Biochemist: The target is a MaoC like domain-containing protein from Rhodobacterales: MSNTSYPTELPSMTLRTSAATTQSYAELTGDFNPLHLDPAFAAKTPFGQPIAHGTMSLNLLIESVARISTPALTVQDVAIKFVAPTPVGEALRTKATLTDAATGQYEVSVTRSDGVNVLEGTMRLSRKEAP

The starting antibody Fv, numbered sequentially along each chain, is: VH: QVQLKQSGPGLVQPSQSLSITCTVSGFSLTKYGVHWVRQSPGKGLEWLGVIFWGNIKEYNTPFTSRLSINKDNSKSQVFFKMNSLQSNDTAIYYCARSLGPGYGVIKYWGQGTLVTVSA VL: DILLTQSPVILSVSPGERVSFSCRASQSVINFLHWYQQRTNGSPRLLIKYAAISVSGIPSRFSGSGSGTDFTLSINSVESEDIADYYCQQDSLSDPTFGAGTKLELK

Backbone model:
């Protein structure tokens, strides 16, 4: 029996953004833009409140693959667009749906708790070969 | 310290492919994205795409069908390939790195590669 | 795509004068607007990031302001080394875009 099938849907991951998560992310990445970290600064912008670092959504998506062990999968290619900001305090949820079983291609998104996508695109996975 | 060095100038025939290698030093491709931008008299500065850590890519929409960006982390090299060139693709092509390790503002630029597509 | 409209196309000034460069976005880019200088035969040089934040190594005579759709780069006292083209760039979402530039020249 062939063991080449990919999961039809990947388990979703969630992350609730907060001042603590943006501070930790700033320290990890070196991105201290006050729009992410300072409510008084953010209040003076048209958005009016802090927004999370855009790449948090991408990292959440990559982590969702890393947690899969049956079968173990590796990311080969990711082609994405950032399509909306994430207000700090919103939760993010990943989604990945198989679109081509022969190549391991997935349609992917990361969505805010209010239903708005913040990241959209495709991802190609491969099965991690046993040693 | 941070440097991006590009393969030299190119003359390309119409409908053929452009390949440019960007060799980086002073940072790791496993942590930083490398962007590609071109500059032409007719269109000015145009962002073409980026390759991030983990082989994550974003292409400017008009170029999606003919642009490919790849890398070799161990060789500190990023490979830019664009197919089906026409005369209006004549430009200076730059590779560049973002200021921080994540997605962000571009600060460090290569020297540019003049690419001429013959008429 | 987000269109960035820079004005004027050319600025002609004398040394020591204050100049301002305008950049207007077709939709809000929040503060994801950056300014670059490009001298003849040079690569772009980042001057101001996130509308108004200083970049290390850039002379203090350069400053930026604005948010949303309207942005300004200022040089409070122009020097001869400031002869260059100046570009705004946004990266608020995917597909970053550049303005067409403003040329600064001395009288």
């Amino acid at each position: 029996m062939s063991n080449t099938s990919y999961p039809t849907e990947l388990p979703s991951m969630t992350l609730r953004t907060s001042a603590a998560t943006t501070q930790s992310y700033a320290e990890l990445t070196g991105d201290f833009n006050p729009l992410h970290l300072d409510p008084a600064f953010a209040a003076k912008t048209p958005f009016g409140q802090p927004i999370a670092h855009g790449t948090m959504s991408l990292n959440l998506l990559i982590e969702s693959v890393a947690r899969i062990s049956t079968p173990a999968l590796t990311v080969q290619d990711v082609a994405i667009k950032f399509v909306a900001p994430t207000p700090v305090g919103e939760a993010l949820r990943t989604k990945a749906t198989l679109t081509d079983a022969a190549t391991g291609q997935y349609e992917v998104s990361v969505t805010r708790s209010d239903g708005v996508n913040v990241l959209e695109g495709t991802m190609r996975l491969s099965r991690k070969e046993a040693p | 310290q941070v440097q991006l060095k590009q393969s030299g100038p190119g003359l390309v025939q119409p409908s053929q492919s452009l390949s440019i290698t960007c060799t980086v030093s002073g940072f790791s491709l496993t942590k930083y994205g490398v962007h590609w931008v071109r500059q032409s008299p007719g269109k000015g500065l145009e962002w073409l795409g980026v390759i991030f850590w983990g082989n994550i890519k974003e292409y400017n929409t008009p170029f999606t069908s003919r642009l490919s960006i790849n890398k070799d982390n161990s060789k500190s090299q990023v490979f830019f390939k664009m197919n089906s060139l026409q005369s209006n693709d004549t430009a200076i092509y730059y590779c560049a790195r973002s200021l921080g390790p994540g997605y962000g503002v571009i600060k460090y630029w290569g020297q540019g590669t003049l690419v001429t597509v013959s008429a | 795509d987000i269109l960035l409209t820079q004005s004027p196309v050319i600025l002609s000034v004398s040394p020591g004068e204050r100049v301002s460069f305008s950049c207007r976005a077709s939709q809000s880019v929040i503060n994801f607007l950056h300014w670059y200088q490009q001298r003849t035969n040079g690569s772009p040089r980042l001057l101001i990031k996130y509308a108004a934040i200083s970049v290390s190594g850039i002379p203090s005579r350069f400053s930026g302001s604005g948010s949303g759709t309207d942005f300004t780069l200022s040089i409070n006292s122009v020097e001869s080394e400031d002869i260059a083209d100046y570009y705004c760039q946004q990266d608020s979402l995917s597909d970053p875009t550049f303005g067409a530039g403003t040329k600064l020249e001395l009288k």

Structural biologist: All structures and substitution effects here are computed predictions, not measurements.

Biochemist: What do heavy-chain G33F and G102T do to the starting design?

Structural biologist: The predicted effect is strongly positive, so this candidate becomes the reference. Neither glycine has a steady target contact, whereas F33 in CDR-H1 rests against target T55 and T102 in CDR-H3 meets target D31. Heavy-chain F52, W53 and I56 gain hydrophobic contacts, although heavy-chain K57 loses its salt bridge to target D77. The new side chains probably fill empty space, but their contributions cannot be separated.

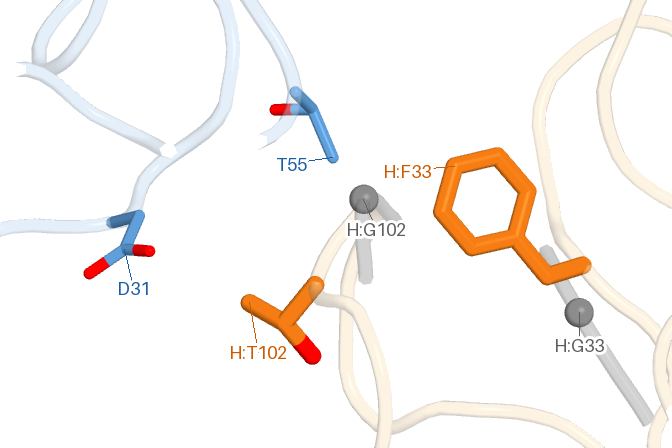
Heavy-chain G33F and G102T near target T55 and D31, with old side chains gray, new ones orange and target residues blue. The close-ups each come from a single predicted structure, whose polar contacts are dashed; the text follows the consensus of the predictions, so the two can differ.

Biochemist: How about heavy-chain Y103R with light-chain L93G?

Structural biologist: The predicted effect is neutral, and the reference stands. Arginine lies against target F82 as the tyrosine does, perhaps through its long aliphatic stem. In CDR-L3, glycine gives up only glancing contacts with target F82, V83 and A84.

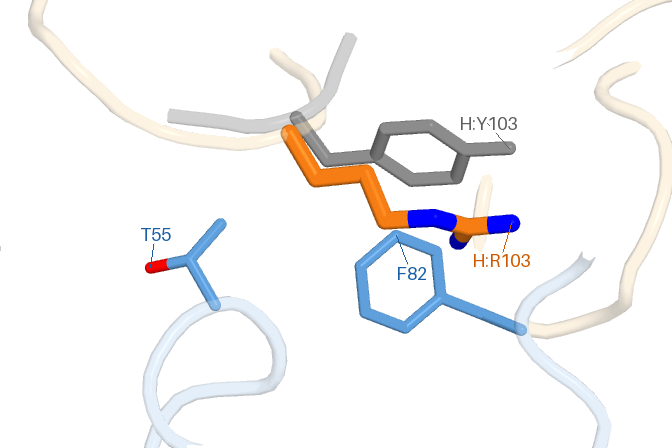
Heavy-chain Y103R with target T55 and F82.

Biochemist: And heavy-chain E58S with P101R?

Structural biologist: Their predicted effect is positive, and both carry forward. In CDR-H2, E58 leans on target I80 and K81, while the smaller serine hydrogen-bonds to the I80 backbone. R101 keeps proline's contact with target T29 and adds a backbone hydrogen bond, plausibly because it has the amide hydrogen that proline lacks. Light-chain S94 also gains a backbone bond to target F82.

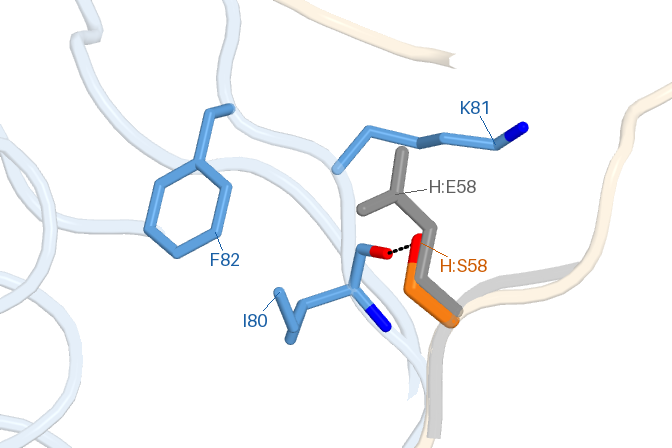
Heavy-chain E58S beside target I80, K81 and F82.

Biochemist: What follows from heavy-chain R101I with light-chain N31R?

Structural biologist: A strongly negative predicted effect, so neither stays. Isoleucine still touches target T29 but loses the backbone bond. In CDR-L1, arginine trades asparagine's hydrogen bond to target N33 for contact with target F41, and light-chain Y50 loses its bond to target D31. Together, these polar losses may explain the drop.

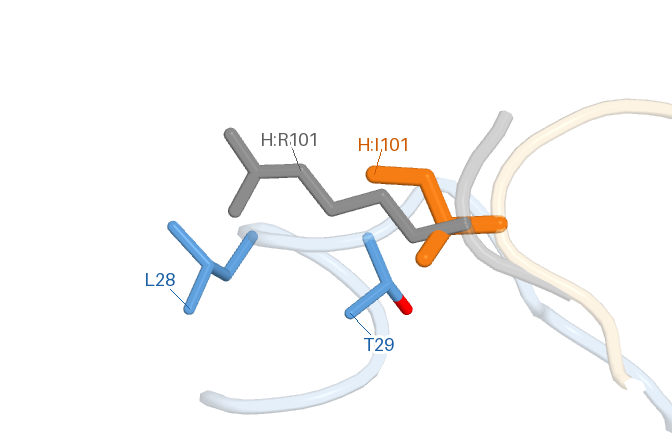
Heavy-chain R101I near target L28 and T29.

Biochemist: What about heavy-chain F52R and N55P?

Structural biologist: The predicted effect is strongly negative, and the pair is dropped. F52 sits against target L58, I80 and F82, which arginine only grazes. Proline turns a faint contact into packing along target V75, Q76 and D77, with a backbone bond to V78, but heavy-chain W53 and I56 lose hydrophobic contacts. Putting a charge on that nonpolar patch likely outweighs any gain.

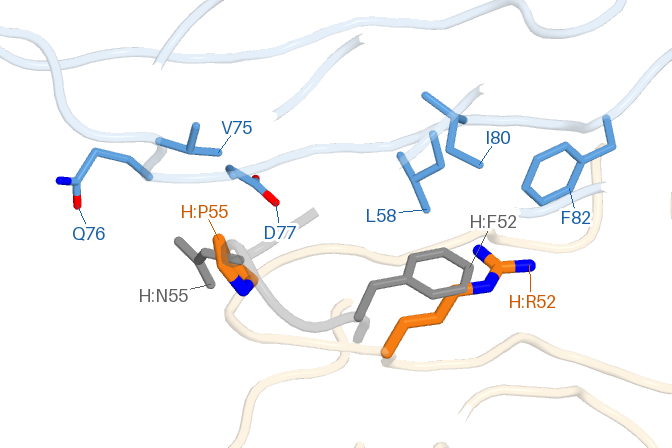
Heavy-chain F52R and N55P with target L58, V75, Q76, D77, I80 and F82.

Biochemist: Suppose heavy-chain F52T is paired with light-chain N31S.

Structural biologist: That predicted effect is strongly negative, leaving the reference in place. The candidate has no reliable placement on the target, so its contacts cannot be read. Shorter side chains might forfeit both F52's hydrophobic packing and N31's bond to target N33.

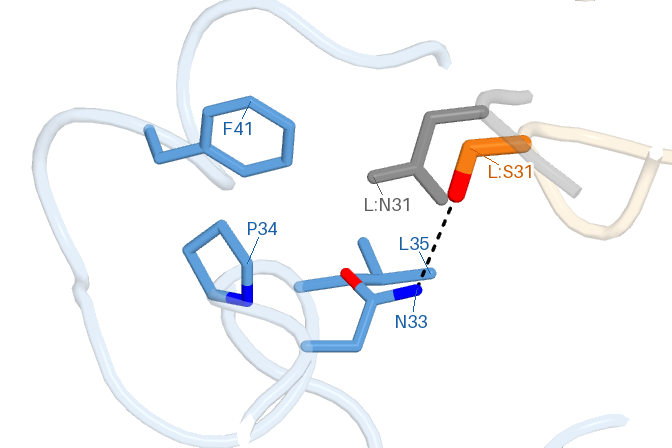
Light-chain N31S with target N33, P34, L35 and F41.

Biochemist: How does heavy-chain F52V fare with light-chain Y50L?

Structural biologist: The predicted effect is negative, and neither is kept. Valine reaches target L58 but no longer I80 or F82. In CDR-L2, leucine still touches target N33 but lacks the hydroxyl to hydrogen-bond with target D31. Heavy-chain R101 also loses its backbone bond. Either substitution could be responsible.

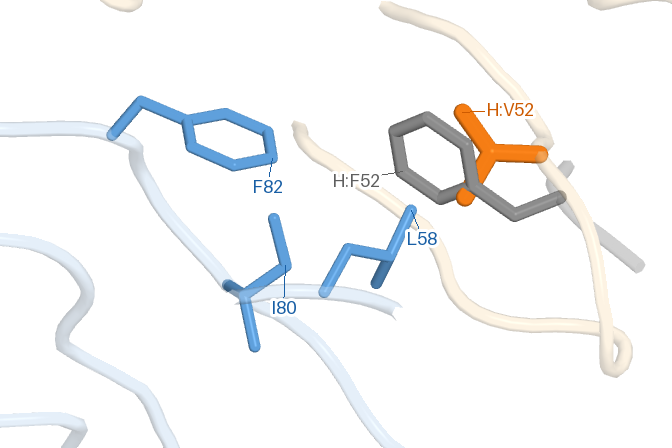
Heavy-chain F52V facing target L58, I80 and F82.

Biochemist: What happens with heavy-chain S58R and Y59K?

Structural biologist: They have a strongly negative predicted effect and are discarded. In the reference, S58 bonds to the backbone of target I80, and the Y59 backbone bonds to target K81. The candidate's binding arrangement is too uncertain to interpret, though crowding or repulsion near that lysine is conceivable.

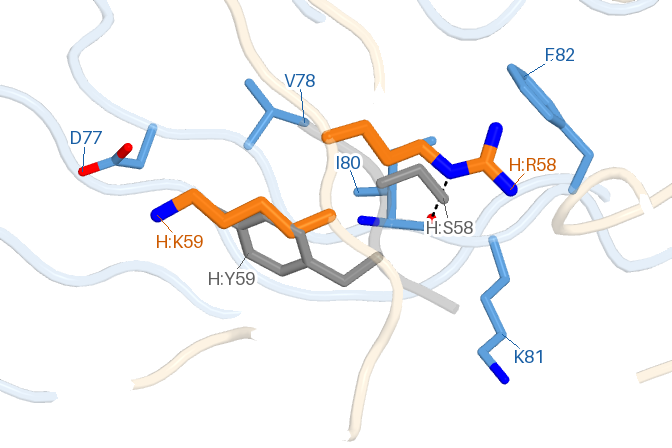
Heavy-chain S58R and Y59K alongside target D77, V78, I80, K81 and F82.

Biochemist: And heavy-chain R101Q with light-chain D95V?

Structural biologist: Here the predicted effect is negative, so the reference holds. Glutamine preserves both the packing and the backbone bond at target T29. Valine in CDR-L3 cannot replace aspartate's salt bridge to target K81, and heavy-chain Y59 loses its bond to the same lysine. That points toward D95V, without isolating it.

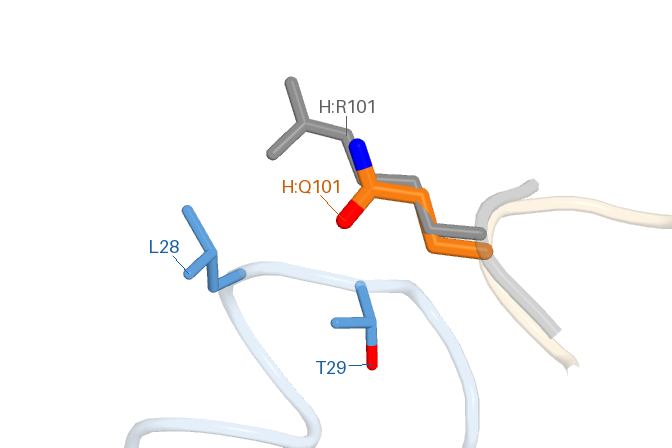
Heavy-chain R101Q beside target L28 and T29.

Biochemist: What comes of heavy-chain S58V with light-chain L93H?

Structural biologist: The predicted effect is strongly negative, and both are set aside. No dependable complex emerges. Valine removes the hydroxyl available to the target I80 backbone, and histidine puts a polar ring where leucine meets target V83 and A84, but the cause remains unresolved.

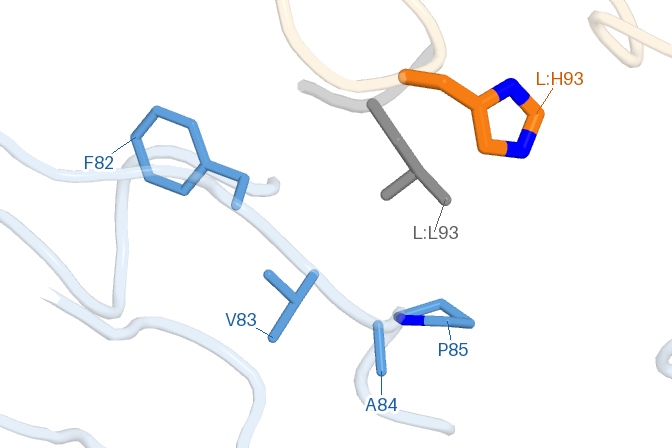
Light-chain L93H near target F82, V83, A84 and P85.

Biochemist: How about heavy-chain F52D and S58D?

Structural biologist: Their predicted effect is strongly negative, so the reference is unchanged. The antibody's position is too uncertain to assign contacts. F52 and S58 both adjoin target I80, and burying carboxylates against its hydrophobic side chain or backbone carbonyl would probably be costly.

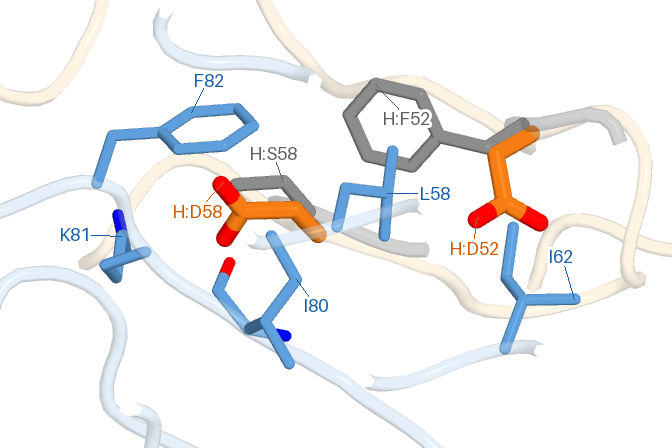
Heavy-chain F52D and S58D, overlaid on the reference pose, with target L58, I62, I80, K81 and F82.

Biochemist: What do heavy-chain G100L and light-chain I30L do?

Structural biologist: The predicted effect is positive, making this candidate the reference. G100 in CDR-H3 only brushes target T29, whereas leucine settles against target G30 and D31. In CDR-L1, L30 keeps isoleucine's contact with target L35 and exchanges target T45 for the more hydrophobic F47. Better coverage of these loops may explain the shared gain.

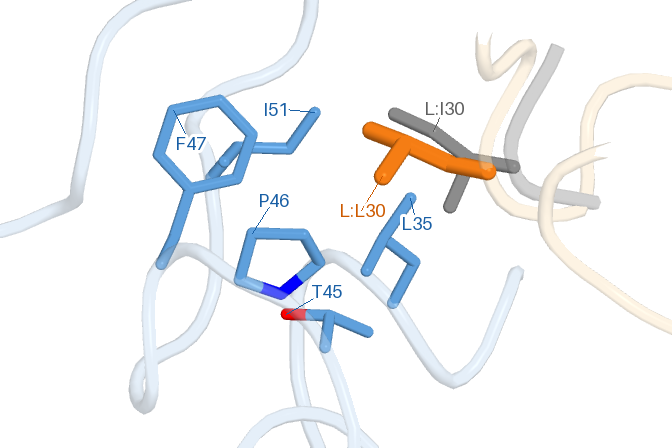
Light-chain I30L among target L35, T45, P46, F47 and I51.

Biochemist: And heavy-chain F52L with light-chain L93R?

Structural biologist: The predicted effect is about neutral, and the reference stays. L52 loses target F82 but retains L58 and I80, suggesting that a large aliphatic side chain can serve here. R93 only skims target F82, where leucine contacts F82, V83 and A84, so that packing appears dispensable in this pairing.

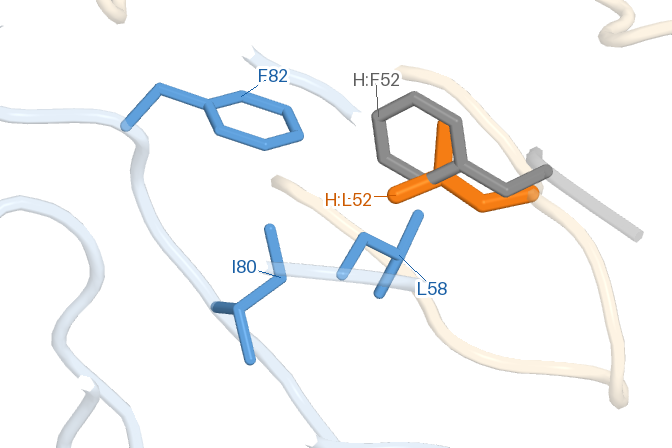
Heavy-chain F52L facing target L58, I80 and F82.

Biochemist: What about light-chain N31S with L93V?

Structural biologist: The predicted effect is strongly negative, and neither is adopted. Serine loses the hydrogen bond to target N33 and most of the contact with L35. Valine keeps target V83 and A84 but loses F82, while neighboring light-chain S94 loses its packing against target K81 and a bond to the F82 backbone. Since other candidates tolerate lost packing at light-chain 93, N31S is the likelier cause, though valine could be disturbing S94.

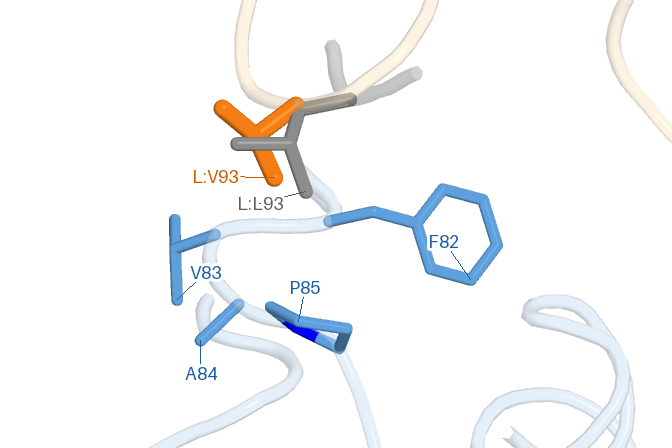
Light-chain L93V beside target F82, V83, A84 and P85.

Biochemist: Which design comes out best overall?

Structural biologist: The one carrying heavy-chain G33F, E58S, G100L, P101R and G102T with light-chain I30L. Its modelled interface is confident, and the predicted effect relative to the start is strongly positive. Its sequence is: VH: QVQLKQSGPGLVQPSQSLSITCTVSGFSLTKYFVHWVRQSPGKGLEWLGVIFWGNIKSYNTPFTSRLSINKDNSKSQVFFKMNSLQSNDTAIYYCARSLLRTYGVIKYWGQGTLVTVSA VL: DILLTQSPVILSVSPGERVSFSCRASQSVLNFLHWYQQRTNGSPRLLIKYAAISVSGIPSRFSGSGSGTDFTLSINSVESEDIADYYCQQDSLSDPTFGAGTKLELK

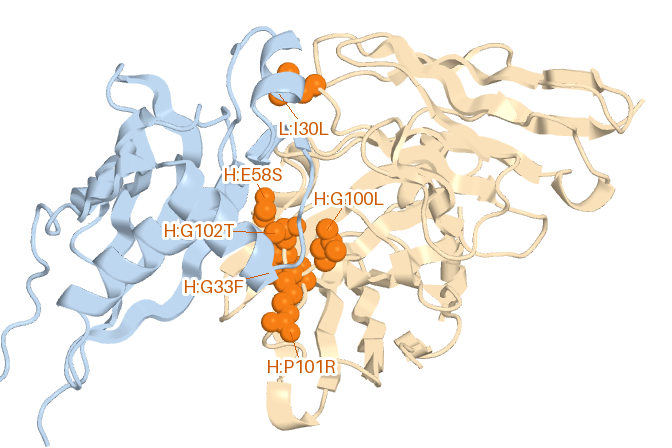
The whole final complex, with the target pale blue, the antibody pale orange and side chains that differ from the start as orange spheres.

Biochemist: What does this target want from a binder?

Structural biologist: The predictions favor hydrophobic cover over target T55, L58, I62, I80 and F82, supplied by heavy-chain F33, F52, W53, I56 and Y103. Heavy-chain 52 appears to need a large nonpolar side chain, phenylalanine or leucine. Along the target strand from V78 to F82, they favor backbone pairing by heavy-chain K57 and light-chain S94, a small hydroxyl at heavy-chain 58, and an acid at light-chain 95 opposite target K81.

Around target T29 to D31, they favor leucine and threonine over glycine at heavy-chain 100 and 102, with a backbone hydrogen bond from 101. Light-chain N31 and Y50 supply polar partners for target N33 and D31, while light-chain L30 and F32 cover target L35.

The predictions argue against small or charged residues at heavy-chain 52, bulkier or charged ones at heavy-chain 58, and replacing light-chain N31, Y50 or D95. Because every substitution comes paired with another, these single-position preferences remain inferences.